Substitutions in a minibinder against a BrnT family toxin

The target is a bacterial BrnT family toxin.

Target sequence: MNFEWDINKNISNQQKHGITFEEAQSIFDDLSAIIFEDNRFAYGEYRCIIIGQIYLETIQKYILGVVVYTERADTIRIISARKASKQERRLYE

Starting minibinder sequence: MSRLLEDGSRIILNFYRESERTIKVVAIEEPAPGSPEAPKGPRPYVIFRVNAERNLEMIPKMYDFLANLVKNQ

Structure prediction before any mutation:
């Protein structure tokens, strides 16, 4: 499994949400994660959303997060990463 | 399986086993009769992939999640 991202998006995501895409990769190791595709935007990019645990290096703890990504062949492209909302936490838990 | 929402729309869940551990759940929205969306008919809305062991407990959670997603459109 290979990961890629836009470096400027990674920087802005860290500034806005406090999560690097390097840290966000850990969500794909969560066997309890919930993956969904939001098809309300049928004419856009394929986007997948994964809800699961992200290991944050700076505090050495897991948080429940949400990563938006696309997948091509064997590569996952991370688009954004953030903390889960109350609704998303209820779905996961 | 389905749930009728307060606005008259309906969420339909269709369940498919993809593997021993994974259930794919296809959520379809059926718009309320007479709404602006009604002429378009039912359409795929969200696809979930959940651990098969959690399938039954996830059903009410998926409905609640989707109902709130509709409200926030």
């Amino acid at each position: 499994m290979n990961f890629e991202w836009d470096i400027n998006k990674n920087i802005s995501n860290q500034q806005k949400h406090g999560i690097t895409f390097e840290e966000a990769q850990s969500i794909f190791d969560d066997l309890s994660a919930i993956i969904f595709e939001d098809n309300r935007f049928a004419y856009g990019e394929y986007r997948c959303i994964i809800i699961g645990q992200i290991y944050l290096e700076t505090i050495q703890k897991y948080i429940l997060g949400v990563v938006v990504y696309t997948e091509r062949a064997d590569t996952i492209r991370i688009i954004s990463a953030r903390k889960a909302s109350k609704q998303e936490r209820r779905l996961y838990e | 399986m389905s749930r009728l929402l307060e606005d008259g729309s309906r969420i339909i869940l269709n369940f498919y086993r993809e593997s021993e551990r994974t259930i794919k759940v296809v959520a379809i929205e059926e718009p309320a009769p007479g709404s602006p969306e009604a002429p378009k008919g039912p359409r795929p809305y969200v696809i979930f992939r959940v651990n098969a062991e959690r399938n039954l407990e996830m059903i009410p959670k998926m409905y609640d999640f989707l109902a709130n997603l509709v409200k926030n459109q």

All structures and binding outcomes described here are computed predictions, not measurements.

Round 1. Q: In the binder's fourth strand, I47 forms a backbone hydrogen bond with target E37, and F48 rests against target F36. What does I47H+F48D do? A: It is predicted to diminish binding greatly, so the starting design remains the reference, the best design so far. The variant has no reliable bound arrangement. Placing a charged aspartate against an aromatic ring is a plausible cause, although the histidine may contribute.

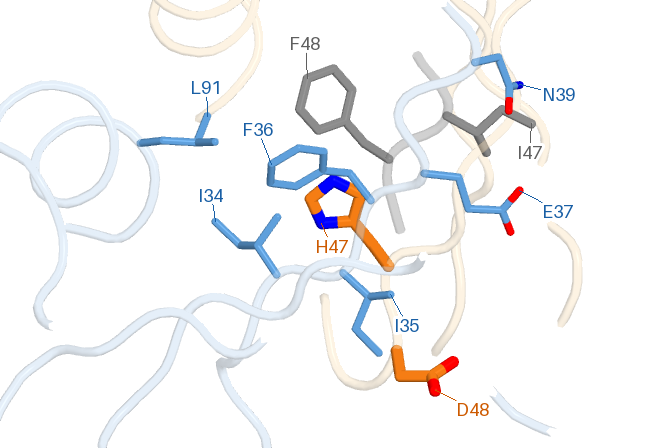
I47H+F48D laid onto the reference pose near target F36, E37 and N39, with old side chains gray, new ones orange and target residues blue. Only one of the repeated predictions is pictured each time, with dashes for its possible hydrogen bonds; a bond that most other predictions lack is treated as absent in the text.

Round 2. Q: F65, in the binder's first helix, lies against target F36, E88 and L91. How does F65W fare? A: The calculation strongly disfavors it, and the reference stands. No dependable placement emerges, so new contacts cannot be read. Tryptophan is still aromatic, but its larger ring system may not fit between the target's strand and helix.

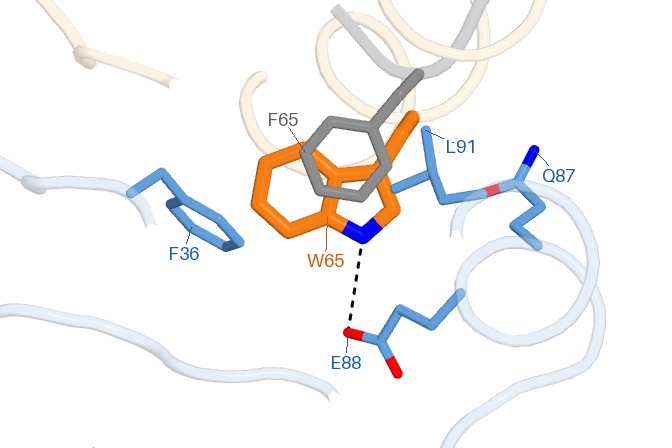
F65W with target F36, Q87, E88 and L91.

Round 3. Q: Binder V46 sits in the fourth strand and touches target F36. What happens when V46G removes its side chain? A: The result is a large predicted gain, and this variant becomes the reference. G46 only grazes target F36, E37 and N39, but contacts appear elsewhere: binder I47 meets target E37, binder N51 hydrogen-bonds to the backbone of target L31, and binder R54 leans on target I34. The valine may have been propping the surfaces apart, so that removing it lets the rest of the interface settle.

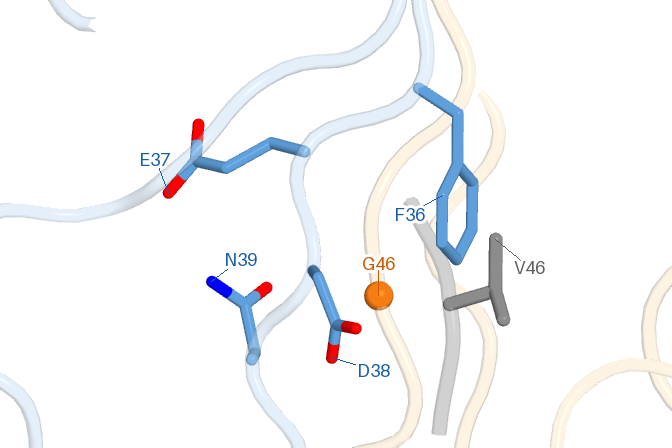
V46G with target F36, E37, D38 and N39.

Round 4. Q: On the binder's helix, M58 touches target I34 and L91, while N68 contacts and hydrogen-bonds to target Q87. What follows from M58L+N68F? A: The pair is predicted to boost binding and joins the reference. L58 keeps only the contact with target I34, and F68 lies against target Q87 without a hydrogen bond. Binder R54 shifts its packing from target I34 to S32, and binder K61 lets go of target R90. A broad ring over Q87 or a less flexible side chain at binder position 58 could help, but neither substitution is tested alone.

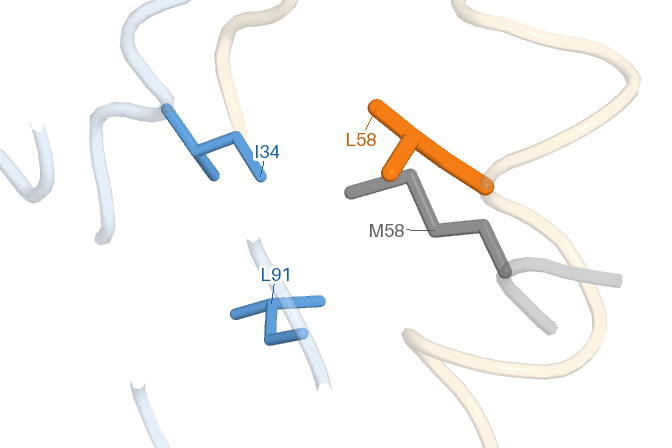
M58L with target I34 and L91.

Round 5. Q: Binder E29, in the third strand, has no consistent contact with the target, and P44, in the fourth, only brushes target N39 and R40. Does E29L+P44I matter? A: It is favored by the calculation, and both substitutions pass into the reference. I44 now sits against target N39, while L29 makes no lasting contact. Replacing proline restores a backbone NH and supplies a residue well suited to strands, which may explain the gain, though an indirect effect of L29 remains possible.

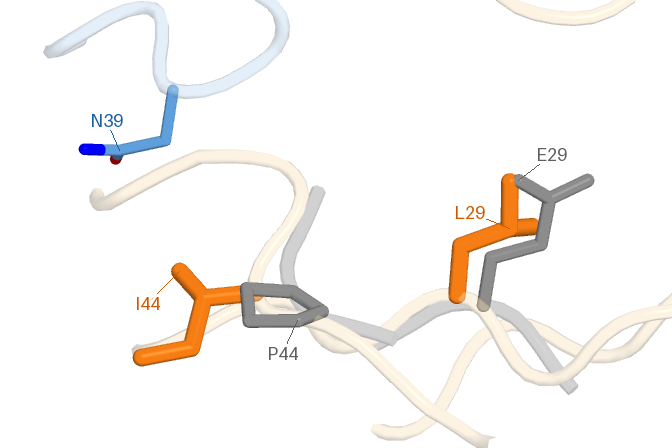
E29L+P44I with target N39.

Round 6. Q: From the binder's helix, R54 hydrogen-bonds to the backbones of target S32 and Y92 and rests on S32, while M62 scarcely reaches target L91. What is the effect of R54E+M62K? A: A large predicted loss leaves the reference in place. The binder cannot be positioned with confidence. Glutamate cannot donate hydrogen bonds to backbone carbonyls as arginine does, and the lysine brings charge near a hydrophobic target residue, so either could be responsible.

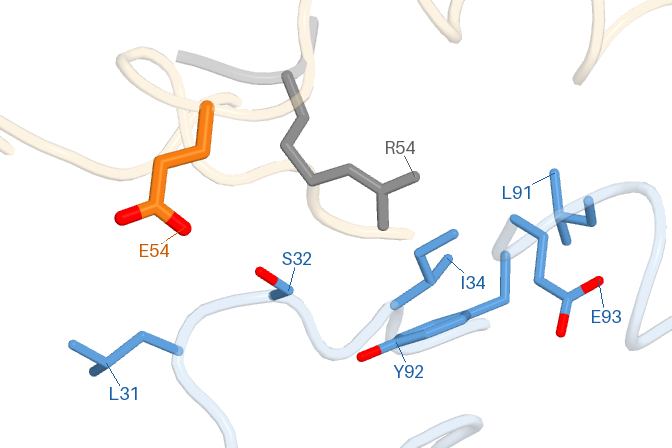
R54E laid onto the reference pose, with target S32, I34, Y92 and E93.

Round 7. Q: Binder I44 contacts target N39. Binder K61, on the helix, touches target L91 and E93 and hydrogen-bonds to the E93 backbone. Where does I44R+K61L lead? A: It is predicted to destabilize the complex severely and is not kept. R44 still touches target N39 and adds a hydrogen bond to it, while L61 contacts target R90 and L91 but gives up E93. Binder L58 gains target L91, but binder V50 leaves target I34, and the hydrogen bonds from binder N51 and R54 to target L31 and S32, respectively, disappear. These scattered losses suggest a loosened interface, without showing which substitution causes it.

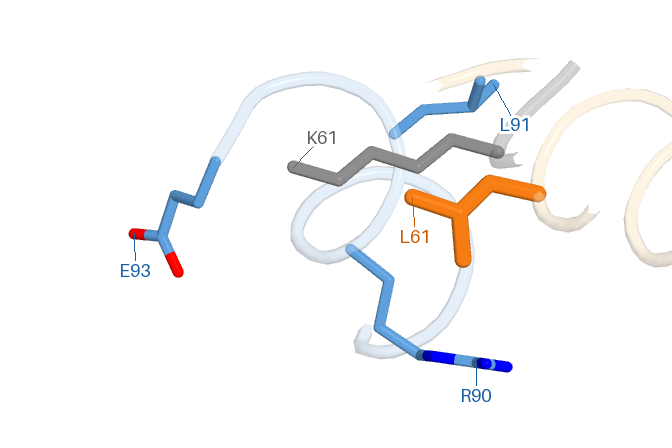
K61L with target R90, L91 and E93.

Round 8. Q: In the binder's strand, Y45 pairs its backbone with target N39 and lies against target R40. What does removing its hydroxyl by Y45F do? A: Predicted binding is essentially unchanged, and the reference keeps tyrosine. F45 retains the backbone hydrogen bond and the contact with R40. The hydroxyl therefore seems to add little, and the ring appears sufficient for packing against the arginine.

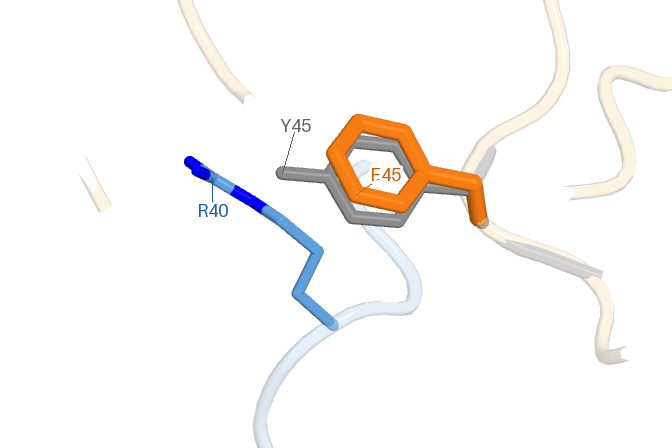
Y45F with target R40.

Round 9. Q: Binder K61 reaches target L91 and E93, and binder F65, a helical turn away, covers target F36 and L91. How does K61M+F65S compare with the reference? A: It is heavily disfavored by the calculation and is dropped. There is no trustworthy model of the complex to inspect. Serine is probably too small and polar to cover the hydrophobic patch, and methionine cannot replace the lysine's hydrogen bond to the target backbone.

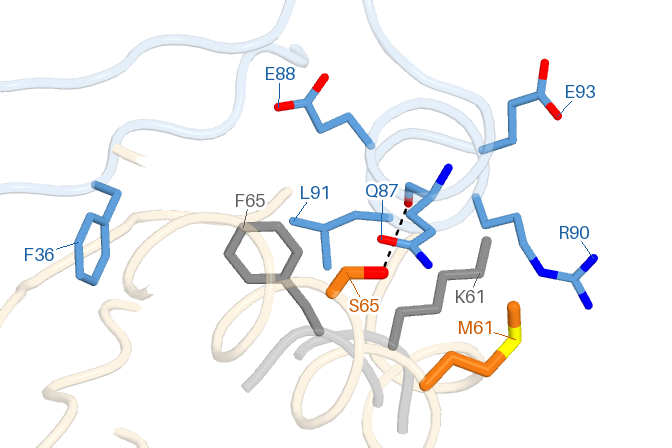
K61M+F65S with target F36, E88, L91 and E93.

Round 10. Q: F48 in the binder's strand meets target F36, and M62 in its helix makes only glancing contact with target L91. What comes of F48G+M62R? A: The pair is predicted to diminish binding sharply, and the reference holds. No convincing bound position is found. As in round 1, a variant lacking the F48 ring fares badly, which suggests that the ring matters, although each time another substitution accompanies its removal.

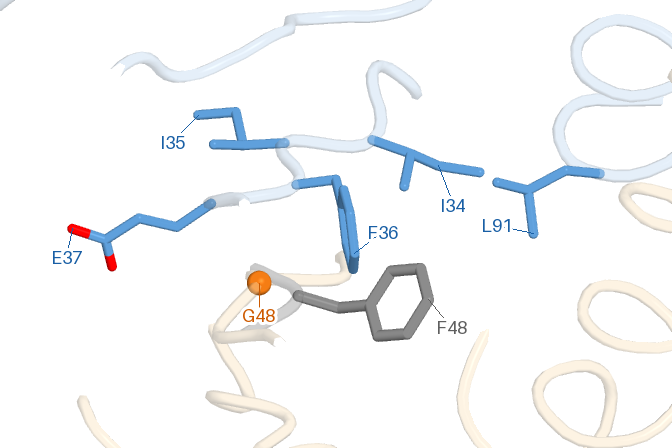
F48G laid onto the reference pose, with target I34, F36 and L91.

Round 11. Q: Binder Y45 pairs with the backbone of target N39 and touches target R40, while binder I47 pairs with and rests on target E37. What if Y45I+I47F moves the aromatic ring along the strand? A: This gives a predicted loss, so neither substitution is retained. I45 still touches target R40 and has backbone hydrogen bonds to N39 and R40. F47 keeps its contacts with target E37 and also reaches N39, which binder I44 no longer touches. The new ring may displace I44, or isoleucine may cover R40 less well than tyrosine does.

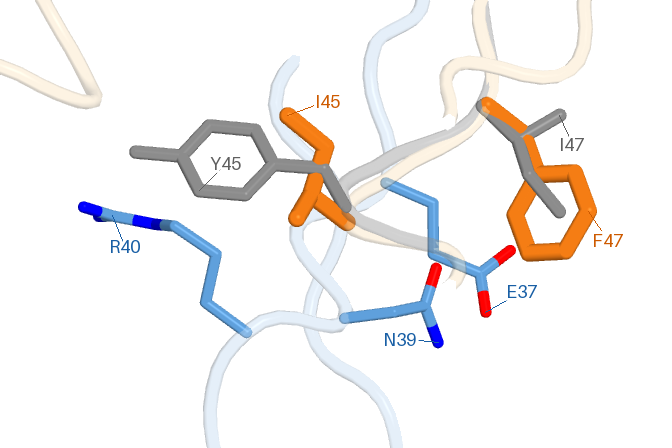
Y45I+I47F with target E37, N39 and R40.

Round 12. Q: Binder R54 spans the backbones of target S32 and Y92 with hydrogen bonds. What does the small polar side chain of R54S do there? A: It is predicted to destabilize the complex, and arginine stays. S54 makes no persistent contact with the target, and binder L58 loses target I34. Serine can donate a hydrogen bond, but it is probably too short to reach these loops.

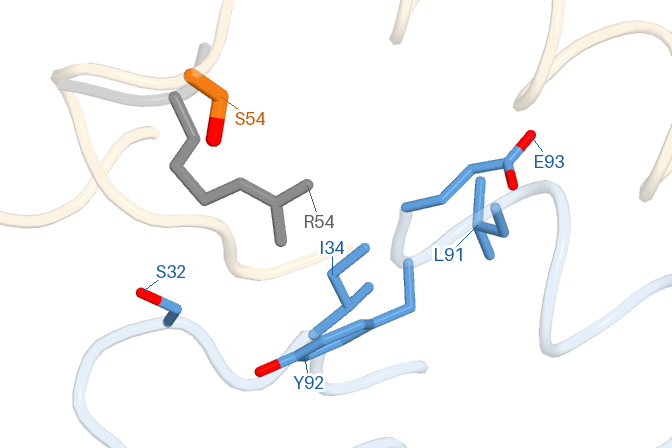
R54S with target S32, I34 and Y92.

Round 13. Q: R54V puts a branched hydrophobic residue in place of that same link to target S32 and Y92. How does it fare? A: The calculation disfavors it, leaving the reference as it is. V54 also fails to engage the target steadily, and binder L58 again loses target I34, although binder K61 picks up target R90. Taken with serine, valine suggests that this position needs a long side chain able to donate hydrogen bonds.

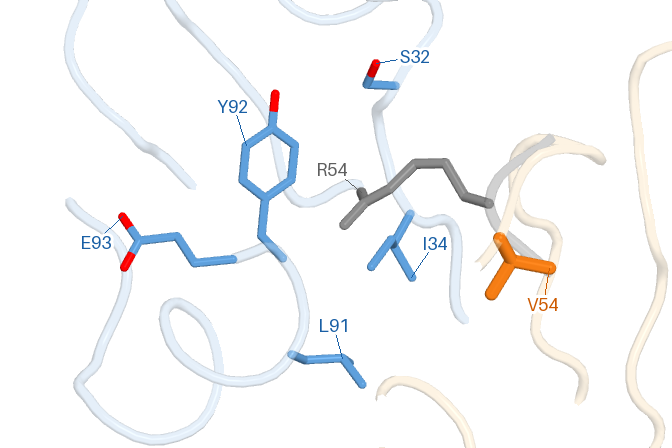
R54V with target S32, I34 and Y92.

Round 14. Q: In the binder's strand, R49 pairs with the backbone of target I35 and forms a salt bridge with target E37, while binder R54 bonds to target S32 and Y92. What does R49L+R54K bring? A: It brings a predicted loss and is set aside. L49 keeps the backbone pairing and lies against target I35, but the salt bridge is gone. K54 preserves the hydrogen bonds to S32 and Y92 and touches target I34. Binder L58 moves from target I34 to L91, and binder K61 gains packing and a backbone hydrogen bond at target R90. The missing salt bridge is a likely cause, though lysine may also be an imperfect stand-in for arginine.

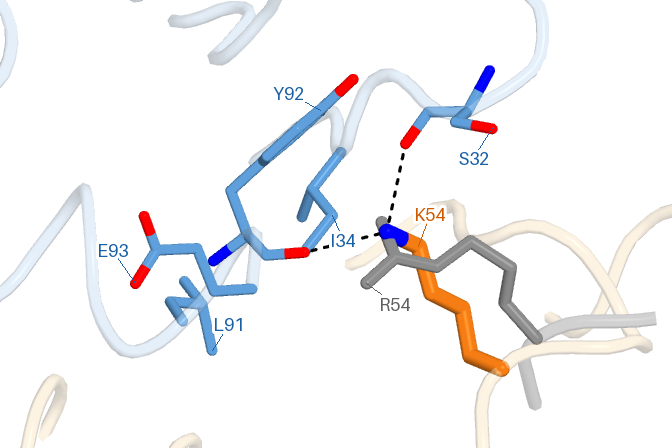
R54K with target S32, I34 and Y92.

Round 15. Q: Binder F65 sits against target F36 and L91. What is expected of F65D? A: It is predicted to diminish binding drastically, and the reference is unchanged. The variant cannot be placed reliably on the target. Burying a carboxylate against hydrophobic residues is probably costly. Together with tryptophan and the paired serine substitution, this points to a site sensitive to both size and polarity.

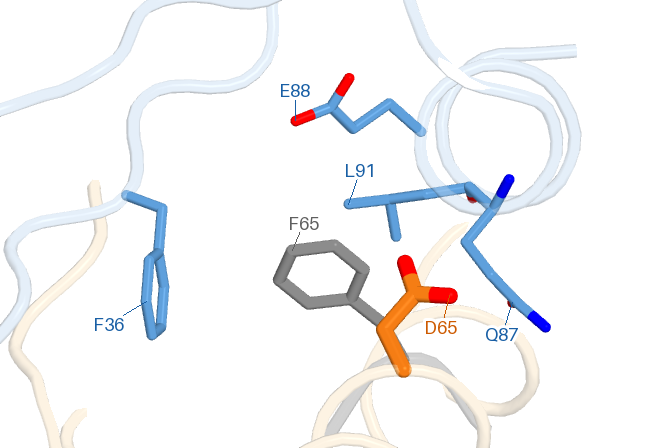
F65D laid onto the reference pose, with target F36, Q87, E88 and L91.

Round 16. Q: Binder Y45 pairs with target N39 and lies along target R40, and binder F48 contacts target F36. How does Y45R+F48I turn out? A: The predicted loss is large, and the pair is not adopted. R45 keeps its predecessor's contacts and forms a salt bridge with target D38, but places positive charge beside target R40. I48 still touches F36. Binder I44 and K61 gain hydrogen bonds to target N39 and R90, respectively, while binder R54 loses target S32 and binder L58 loses target I34. Charge repulsion, poorer coverage of F36, or both may outweigh the new bonds.

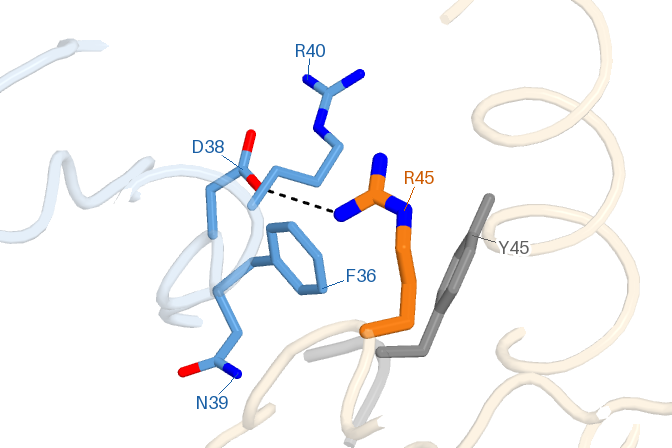
Y45R with target F36, D38, N39 and R40.

Round 17. Q: Toward opposite ends of the binder's strand, Y45 engages target N39 and R40, and N51 hydrogen-bonds to the backbone of target L31. What results from Y45S+N51H? A: It is strongly disfavored by the calculation and does not replace the reference. The binder shifts, and S45 only skims target R40. H51 pairs with and touches target I35 and hydrogen-bonds to target E37. Binder I47 changes its backbone partner from target E37 to N39, binder F48 leaves target F36 for D38, and binder I44 loses N39. The strand appears to slip out of register, perhaps because residues that fixed its ends have changed.

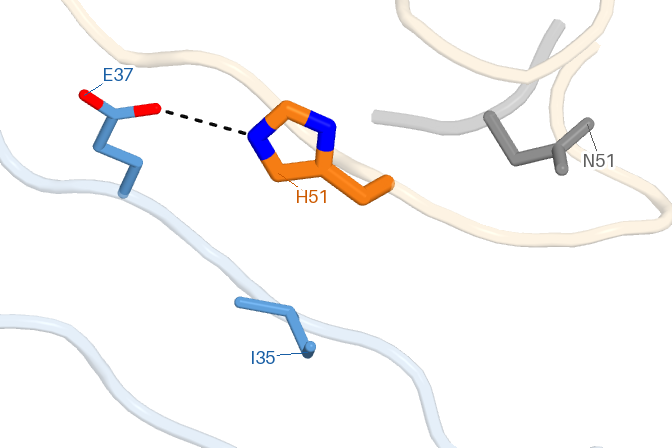
N51H with target I35 and E37, the reference binder laid onto the new pose.

The best design of the series is the reference from round 5. It carries E29L+P44I+V46G+M58L+N68F and represents a large predicted gain over the start.

Final sequence: MSRLLEDGSRIILNFYRESERTIKVVAILEPAPGSPEAPKGPRIYGIFRVNAERNLELIPKMYDFLAFLVKNQ

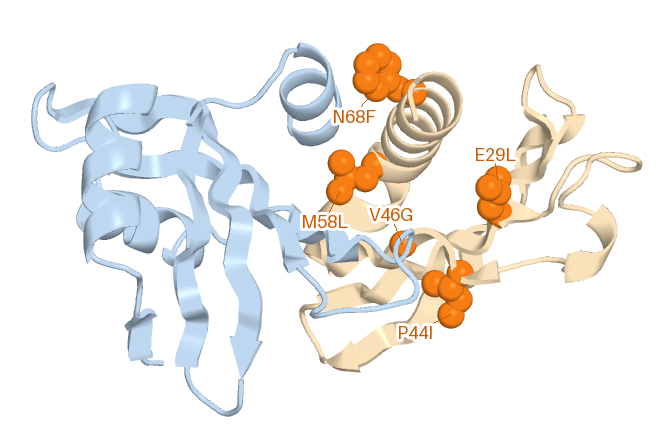
The whole final complex, with the target pale blue, the binder pale orange and side chains that differ from the start shown as orange spheres.

The predictions favor a binder that lays a strand along the target's own, with backbone hydrogen bonds from binder positions 45, 47 and 49 to target N39, E37 and I35. Glycine is strongly preferred to valine at binder position 46, the only gain traced to a single substitution. At position 45, either tyrosine or phenylalanine serves against target R40. Paired substitutions suggest, less firmly, keeping binder I44 against target N39, binder F48 against target F36, binder R49 for its salt bridge with target E37, and binder N51 for the backbone of target L31.

On the binder's helix, the predictions favor phenylalanine at 65 over target F36 and L91, and a long hydrogen bond donor, here arginine, at 54 to reach target S32 and Y92. Binder L66 and L69 also surround target F36, though neither is varied. Binder L58 on target I34, K61 on target E93 and F68 on target Q87 complete the favored arrangement, on evidence from pairs alone. The calculations argue against a larger ring or a small polar residue at binder position 65 and against short side chains at 54. They also disfavor combinations that remove the ring at 48, put positive charge beside target R40, or shift the register of the strand.